Designing a minibinder against adenylate kinase

The target is adenylate kinase from Chloroflexota, an enzyme that transfers phosphate between adenine nucleotides. The sequence used may cover only one domain.

Target sequence: MIYFIVGAPRAGKSLLSQRLCTTLKVGWVSTDLLMELLRVANAAGRKMKWDAAPEAITTNAQWFFPYLERFVWGVSSLVDNYVIEGVDFLPAQVAQLSTQYPIRAVFLGCSRLTLEDLNQYAGRSGYGRLPEELRRQIVEDVPCWSAFIRQEAERFGYAYVDMASDFSQRLVEAEGVLTLHV

Starting binder, 71 residues in three helices: SFLFFYFFKMLNLSDKEIEEIKKAAKKQLKKVEKMPDDTEEQRLYKQNLRNAIKEIQVELEIMEIQNKKKQ

Predicted starting complex, target first:
């Protein structure tokens, strides 16, 4: 089984990935790591930048899809269960891959994000070390990104979990979506 | 396992690009070692990232050896 944990930045994807790794004793990767390697390789020819516009999110996901598909093929051939989490692919692409692979997915967002939230997680993400102007931009962009992800998840019939309130309870809800009938 | 091997093969990396990714992998590993590890969840997170980066390093070494055999 491939477990996809997808959605907006700062929505708790890495925390949910940690819970699944503990519960199911499975491996885990973030697409952030894959995208970092692609950026350094220079052969891909693309600089990755923060852009929360729905059109830019879609363009980035379309560009990444051949690499995601190849990675999923490799994972499905080598291990029984694996967790892939990230911001770099969309519900439409998960639906396409689900025609070929056994996939379970949950989509996370955060309808409200504050500067205090960024500062609390500085050690995990490094967002608290960013210039104040960029941190304020993230606070505005994450809810917009989340709204787009919610719309797309609902359109393709995937579960969406808003992590903005009752965070611990929402983690349990999101884990339940992935582990139902396991 | 070779989770990243075919992903890297898709990139058709030069010797220079392999060296740059090896440097980036070392930097990422240093960042991972500085992450908090006060809870079991934090320790598991660090260990999973460490394992992924170490696997990438091994696969890059294999690719480097294979490229030298083609020369």
């Amino acid at each position: 089984m491939i477990y996809f944990i997808v959605g907006a930045p700062r929505a708790g994807k890495s925390l949910l990935s940690q819970r699944l790794c503990t519960t199911l004793k499975v491996g885990w990767v973030s697409t952030d790591l894959l995208m970092e390697l692609l950026r350094v390789a220079n052969a891909a020819g693309r600089k990755m930048k923060w852009d929360a516009a729905p059109e830019a999110i879609t363009t980035n996901a379309q560009w990444f899809f051949p690499y995601l598909e190849r990675f999923v093929w490799g994972v499905s051939s080598l291990v029984d269960n694996y967790v892939i989490e990230g911001v770099d692919f969309l519900p439409a692409q998960v639906a396409q891959l689900s025609t070929q692979y056994p996939i379970r997915a949950v989509f996370l967002g955060c309808s409200r994000l504050t500067l205090e939230d960024l500062n609390q997680y500085a050690g995990r993400s490094g967002y608290g070390r960013l210039p104040e102007e960029l941190r304020r931009q993230i606070v505005e962009d994450v809810p917009c990104w989340s709204a787009f992800i919610r719309q797309e998840a609902e359109r393709f019939g995937y579960a969406y979990v808003d992590m903005a309130s009752d965070f611990s309870q929402r983690l349990v809800e999101a884990e339940g979506v992935l582990t139902l009938h396991v | 396992s070779f989770l990243f091997f075919y992903f890297f093969k898709m990139l058709n990396l030069s010797d220079k690009e392999i060296e740059e990714i090896k440097k980036a992998a070392k930097k990422q590993l240093k960042k991972v070692e500085k992450m908090p590890d006060d809870t079991e969840e934090q320790r598991l997170y660090k260990q999973n990232l460490r394992n992924a980066i170490k696997e990438i390093q091994v696969e890059l070494e294999i690719m480097e050896i294979q490229n030298k055999k083609k020369q």

The target's site is mostly helical. It includes a hydrophobic surface formed by Leu33, Leu34, Leu37, Leu38, Tyr67 and Phe71, a strand carrying Trp28, and a more polar stretch around Ser14 and Gln18.

All structures and outcomes here come from computer models, and none has been checked by experiment. Each step mutates the incumbent, the best binder so far, and is compared with it.

Step 1. Glycine in place of Ala52 decreases predicted affinity. The alanine, in the third helix, has no steady target contact, yet the variant cannot be placed reliably on the target. Glycine's flexibility may weaken the helix. The starting design remains the incumbent.

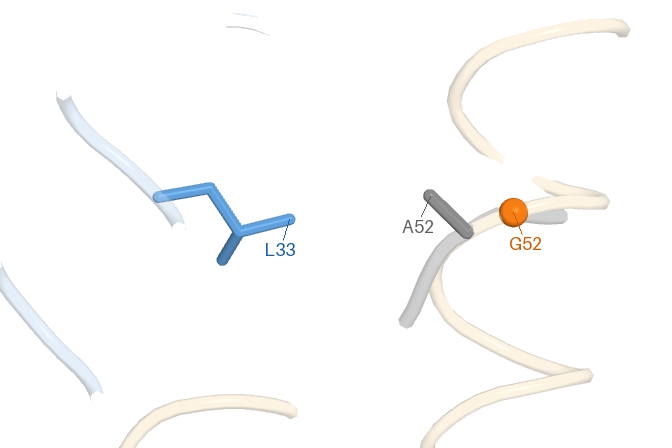
Glycine in place of Ala52 near target Leu33, with the old side chain gray, the new one orange and target residues blue. Only one of the repeated predictions is pictured each time, with dashes for its possible hydrogen bonds; the text counts only contacts that most of the models share.

Step 2. With phenylalanine in place of Leu11, aspartate in place of Tyr45 and valine in place of Leu49, predicted affinity decreases. Leu11, in the first helix, meets target Leu38 and Tyr67, while Tyr45 and Leu49, in the third, both touch target Trp28. Reshaping these contacts leaves the binding mode uncertain, with no single mutation identifiable as the cause. All are discarded.

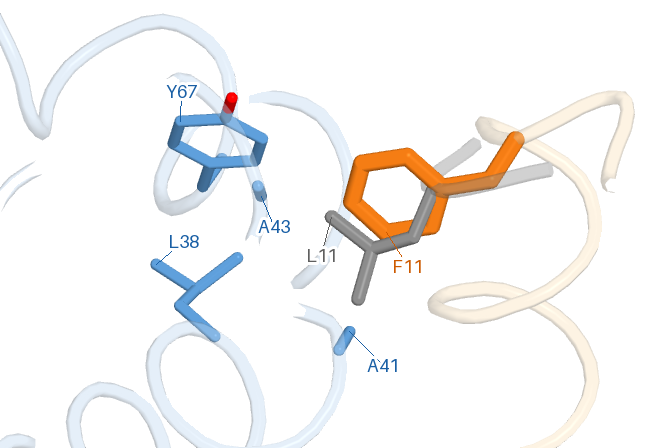
Phenylalanine in place of Leu11, beside target Leu38 and Tyr67.

Step 3. Isoleucine in place of Leu3, together with phenylalanine in place of Glu41, increases predicted affinity. Residue 3, in the N-terminal loop, trades target Val75 and Leu78 for Phe71, keeping Val79 and Tyr82. In the third helix, the glutamate only grazes the target, whereas the ring lies against its Ser14, Leu15, Gln18 and Arg124. That added burial may explain the gain, though the mutations are not separated. Both are kept.

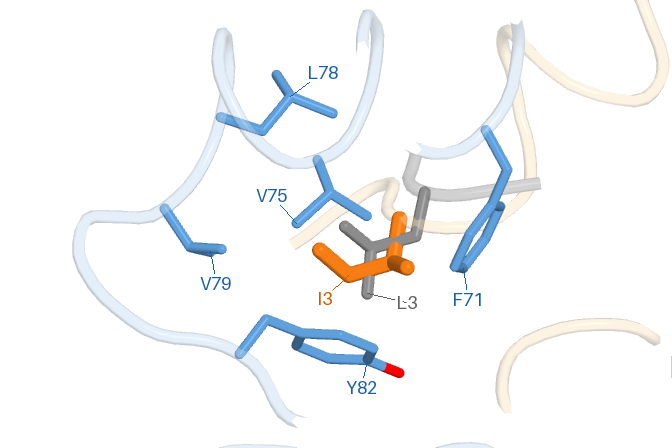
Isoleucine in place of Leu3, among target Phe71, Val75, Leu78, Val79 and Tyr82.

Step 4. Leucine in place of Ile3 and glutamate in place of Gln28 bring a large decrease in predicted affinity, and no dependable pose emerges. Leucine already serves at position 3 in the starting design, so suspicion falls on the glutamate. The binder's Gln28, in the second helix, touches target Glu36, which could repel another acid. Neither mutation is kept.

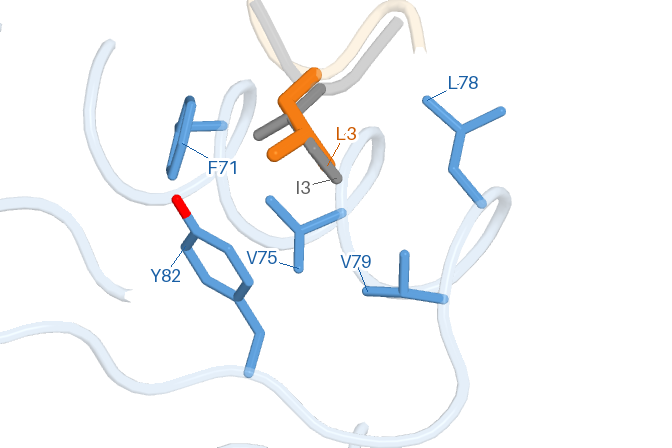
Leucine in place of Ile3, near target Phe71, Val79 and Tyr82.

Step 5. Tyrosine in place of Ile21 sharply decreases predicted affinity. The isoleucine sits in the second helix against target Leu37 and Ala41, and the variant has no clear placement. The ring is probably too bulky for this spot, and the incumbent stands.

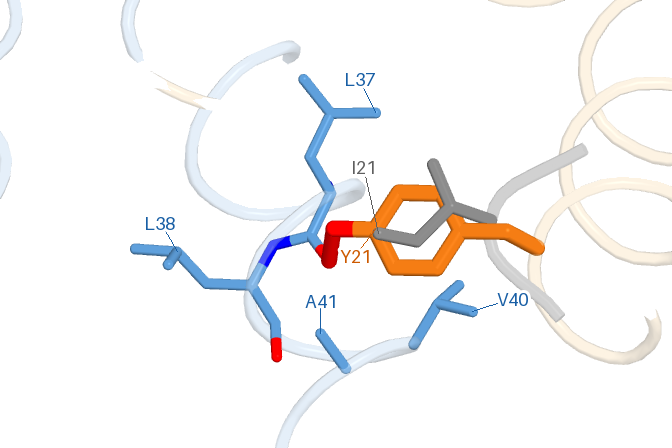
Tyrosine in place of Ile21, beside target Leu37, Val40 and Ala41.

Step 6. Given asparagine in place of Tyr45, the binder shows a steep decrease in predicted affinity. The tyrosine rests on target Ser14 and Trp28, and the model finds no convincing complex after the swap. A short polar side chain likely covers little of this patch, and asparagine also suits helices poorly. Tyr45 stays.

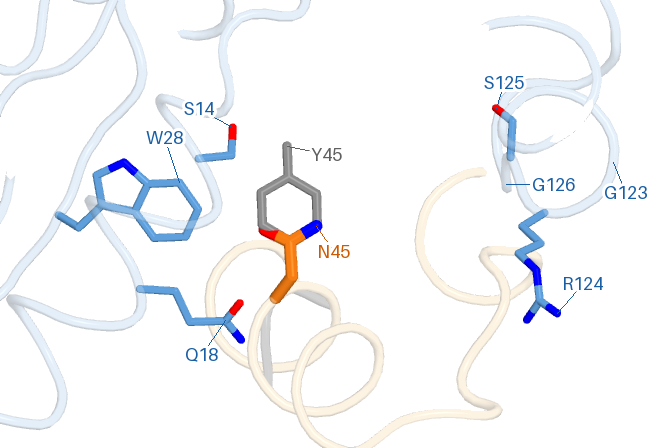
Asparagine in place of Tyr45, near target Ser14, Gln18 and Trp28.

Step 7. Asparagine in place of Ala52 greatly increases predicted affinity. Where alanine merely brushes target Leu33, the amide forms a hydrogen bond to the backbone of target Trp28. Satisfying a polar group on this strand plausibly anchors the third helix. The first helix also gains contacts with target Leu33, Leu37 and Gly74. This variant becomes the incumbent.

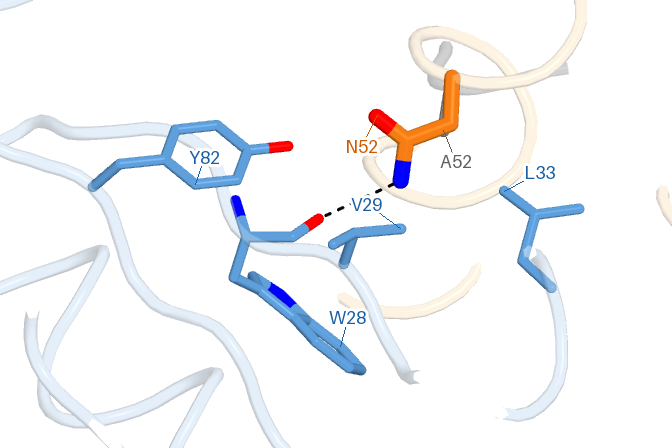
Asparagine in place of Ala52, with target Trp28, Val29 and Leu33.

Step 8. Threonine in place of Ile3, paired with isoleucine in place of Leu11, decreases predicted affinity heavily, and the pose becomes unreliable. Threonine brings a hydroxyl to the hydrophobic patch at target Phe71, Val79 and Tyr82. Isoleucine branches closer to the backbone than leucine and may fit target Leu38 and Tyr67 less well. Either could be responsible, and both are dropped.

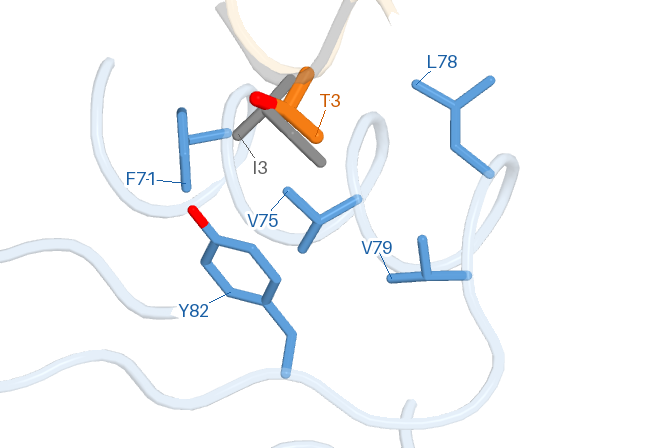
Threonine in place of Ile3, facing target Phe71, Val79 and Tyr82.

Step 9. With tryptophan in place of Leu44, predicted affinity increases. From the third helix, leucine reaches only target Gln18, while the indole spans Ser17, Gln18, Cys21 and Trp28. The broad ring apparently fills space left open, outweighing a few contacts lost by the first helix. Trp44 is carried forward.

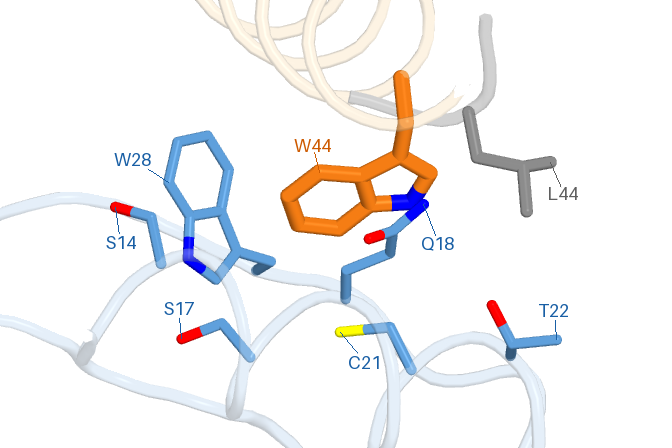
Tryptophan in place of Leu44, with target Ser17, Gln18, Cys21 and Trp28.

Step 10. Alanine in place of Asn52 causes a large decrease in predicted affinity. The hydrogen bond to the backbone of target Trp28 disappears, leaving a faint touch on Leu33. New contacts from the first helix do not compensate, which supports the bond as an anchor. Asn52 is retained.

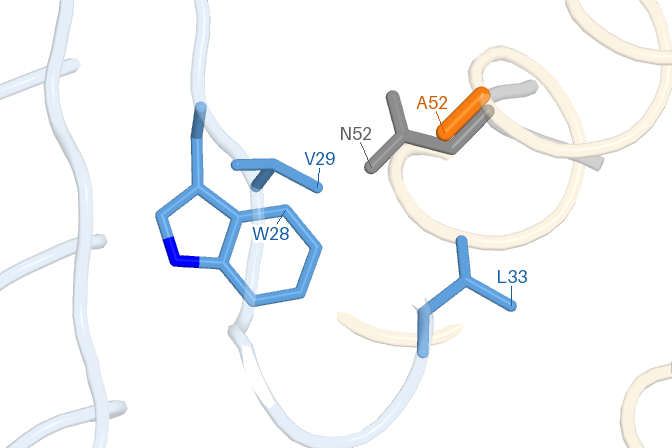
Alanine in place of Asn52, near target Trp28 and Leu33.

Step 11. Tyrosine in place of Phe2, methionine in place of Phe4 and glycine in place of Asn52 together decrease predicted affinity markedly. Phe2, in the loop, hardly reaches target Leu78, but Phe4, in the first helix, nestles against Val29, Leu34 and Phe71. The variant has no trustworthy pose and is rejected. Losing the Asn52 hydrogen bond could suffice, so the other mutations cannot be judged.

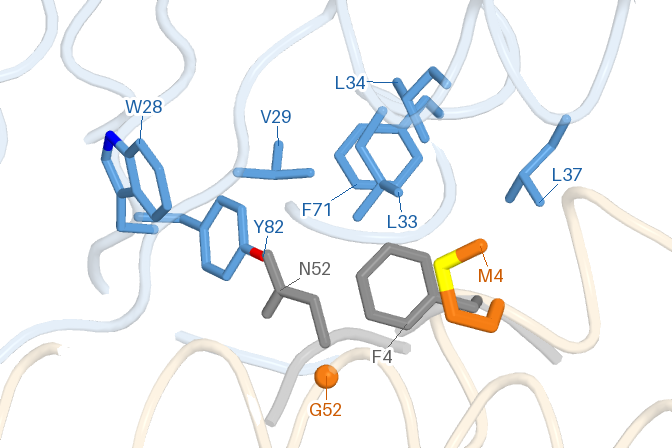
Methionine in place of Phe4 and glycine in place of Asn52, with target Trp28, Val29, Leu34 and Phe71.

Step 12. Leucine in place of Phe7, isoleucine in place of Glu20 and aspartate in place of Ile21 yield a large decrease in predicted affinity, with no well-defined complex. Phe7, in the first helix, contacts target Leu38, Tyr67, Arg70 and Phe71, while Glu20 and Ile21 meet target Val40 and Ala41 respectively. A smaller side chain at 7 or a charge at 21 could each spoil hydrophobic packing. The incumbent is unchanged.

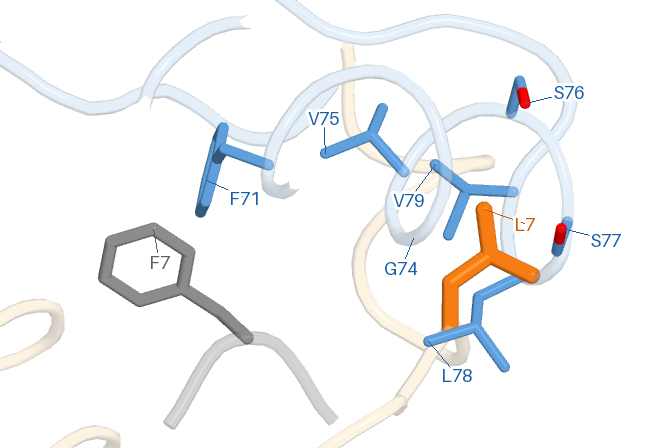
Leucine in place of Phe7, with the variant laid onto the earlier design's pose and target Phe71, Gly74, Val75 and Leu78 drawn.

Step 13. Combining leucine in place of Ile21, methionine in place of Gln28 and lysine in place of Tyr45 increases predicted affinity. Residue 21 shifts from target Ala41 to Leu37 and Val40, a good match for leucine, and methionine keeps the contact with target Glu36. Lysine loses target Trp28 and only skims Ser14. That may be affordable because the binder's Trp44 now covers Trp28, and lysine suits a helix better than asparagine does. All three are kept, with their individual contributions unknown.

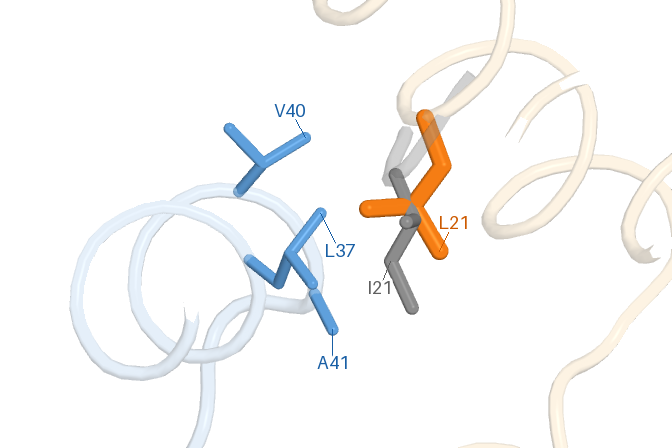
Leucine in place of Ile21, beside target Leu37, Val40 and Ala41.

Step 14. Methionine in place of Phe41 decreases predicted affinity. It keeps target Gln18 and adds Arg19, but gives up Ser14, Leu15 and Arg124. The binder's Trp44 and Leu49 also lose target Trp28, suggesting that the ring helps seat the whole third helix. Phe41 stays.

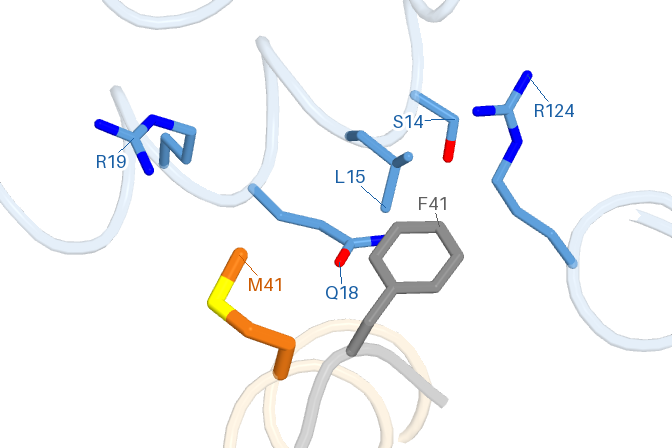
Methionine in place of Phe41, with target Ser14, Leu15, Gln18, Arg19 and Arg124.

Step 15. Tryptophan in place of Tyr6 and glutamine in place of Glu17 leave predicted affinity essentially unchanged. Either ring, on the first helix, meets target Trp73 and Gly74. In the second helix, glutamine turns a glancing contact with target Ala41 into a hydrogen bond to its backbone. The contacts do not explain why this brings no net gain, and neither mutation is adopted.

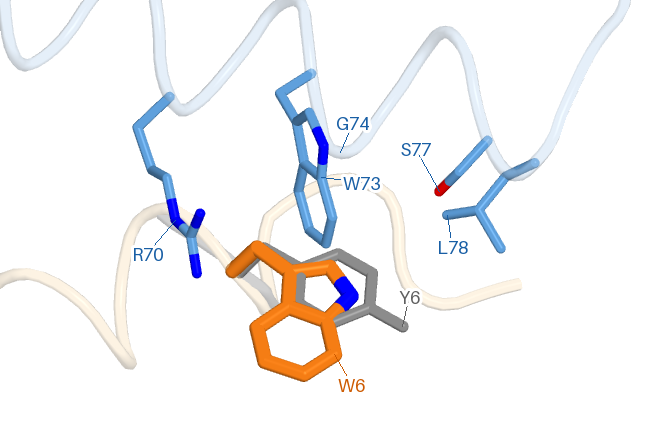
Tryptophan in place of Tyr6, beside target Trp73 and Gly74.

The best design is the one from step 13, carrying Ile3, Leu21, Met28, Phe41, Trp44, Lys45 and Asn52. Its predicted affinity is far above that of the start, and its interface is modelled with confidence.

Final binder: SFIFFYFFKMLNLSDKEIEELKKAAKKMLKKVEKMPDDTEFQRWKKQNLRNNIKEIQVELEIMEIQNKKKQ

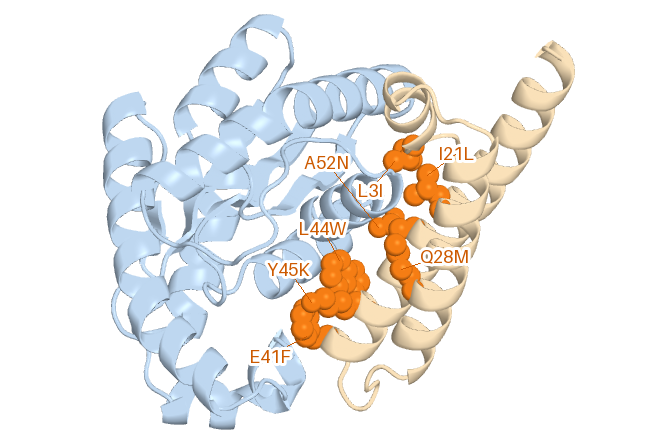
The final complex, with the target pale blue, the binder pale orange and side chains that differ from the start as orange spheres.

Against this target, the predictions favor broad hydrophobic packing with a well-placed polar anchor. The clearest preferences lie in the binder's third helix: asparagine at 52 to bond with the backbone of target Trp28, tryptophan at 44 to cover target Cys21 and Trp28, and phenylalanine at 41 against target Leu15 and Arg124. Binder Ile3, Phe4, Phe7 and Leu11 cover the hydrophobic surface around target Leu34, Leu38, Tyr67 and Phe71, though none is tested alone. Position 21 suits a medium aliphatic side chain near target Leu37.

The predictions disfavor alanine or glycine at binder position 52, methionine at 41, tyrosine at 21 and asparagine at 45. Combined mutations also caution, less firmly, against polar residues at 3 or 21 and an acid at 28, opposite target Glu36.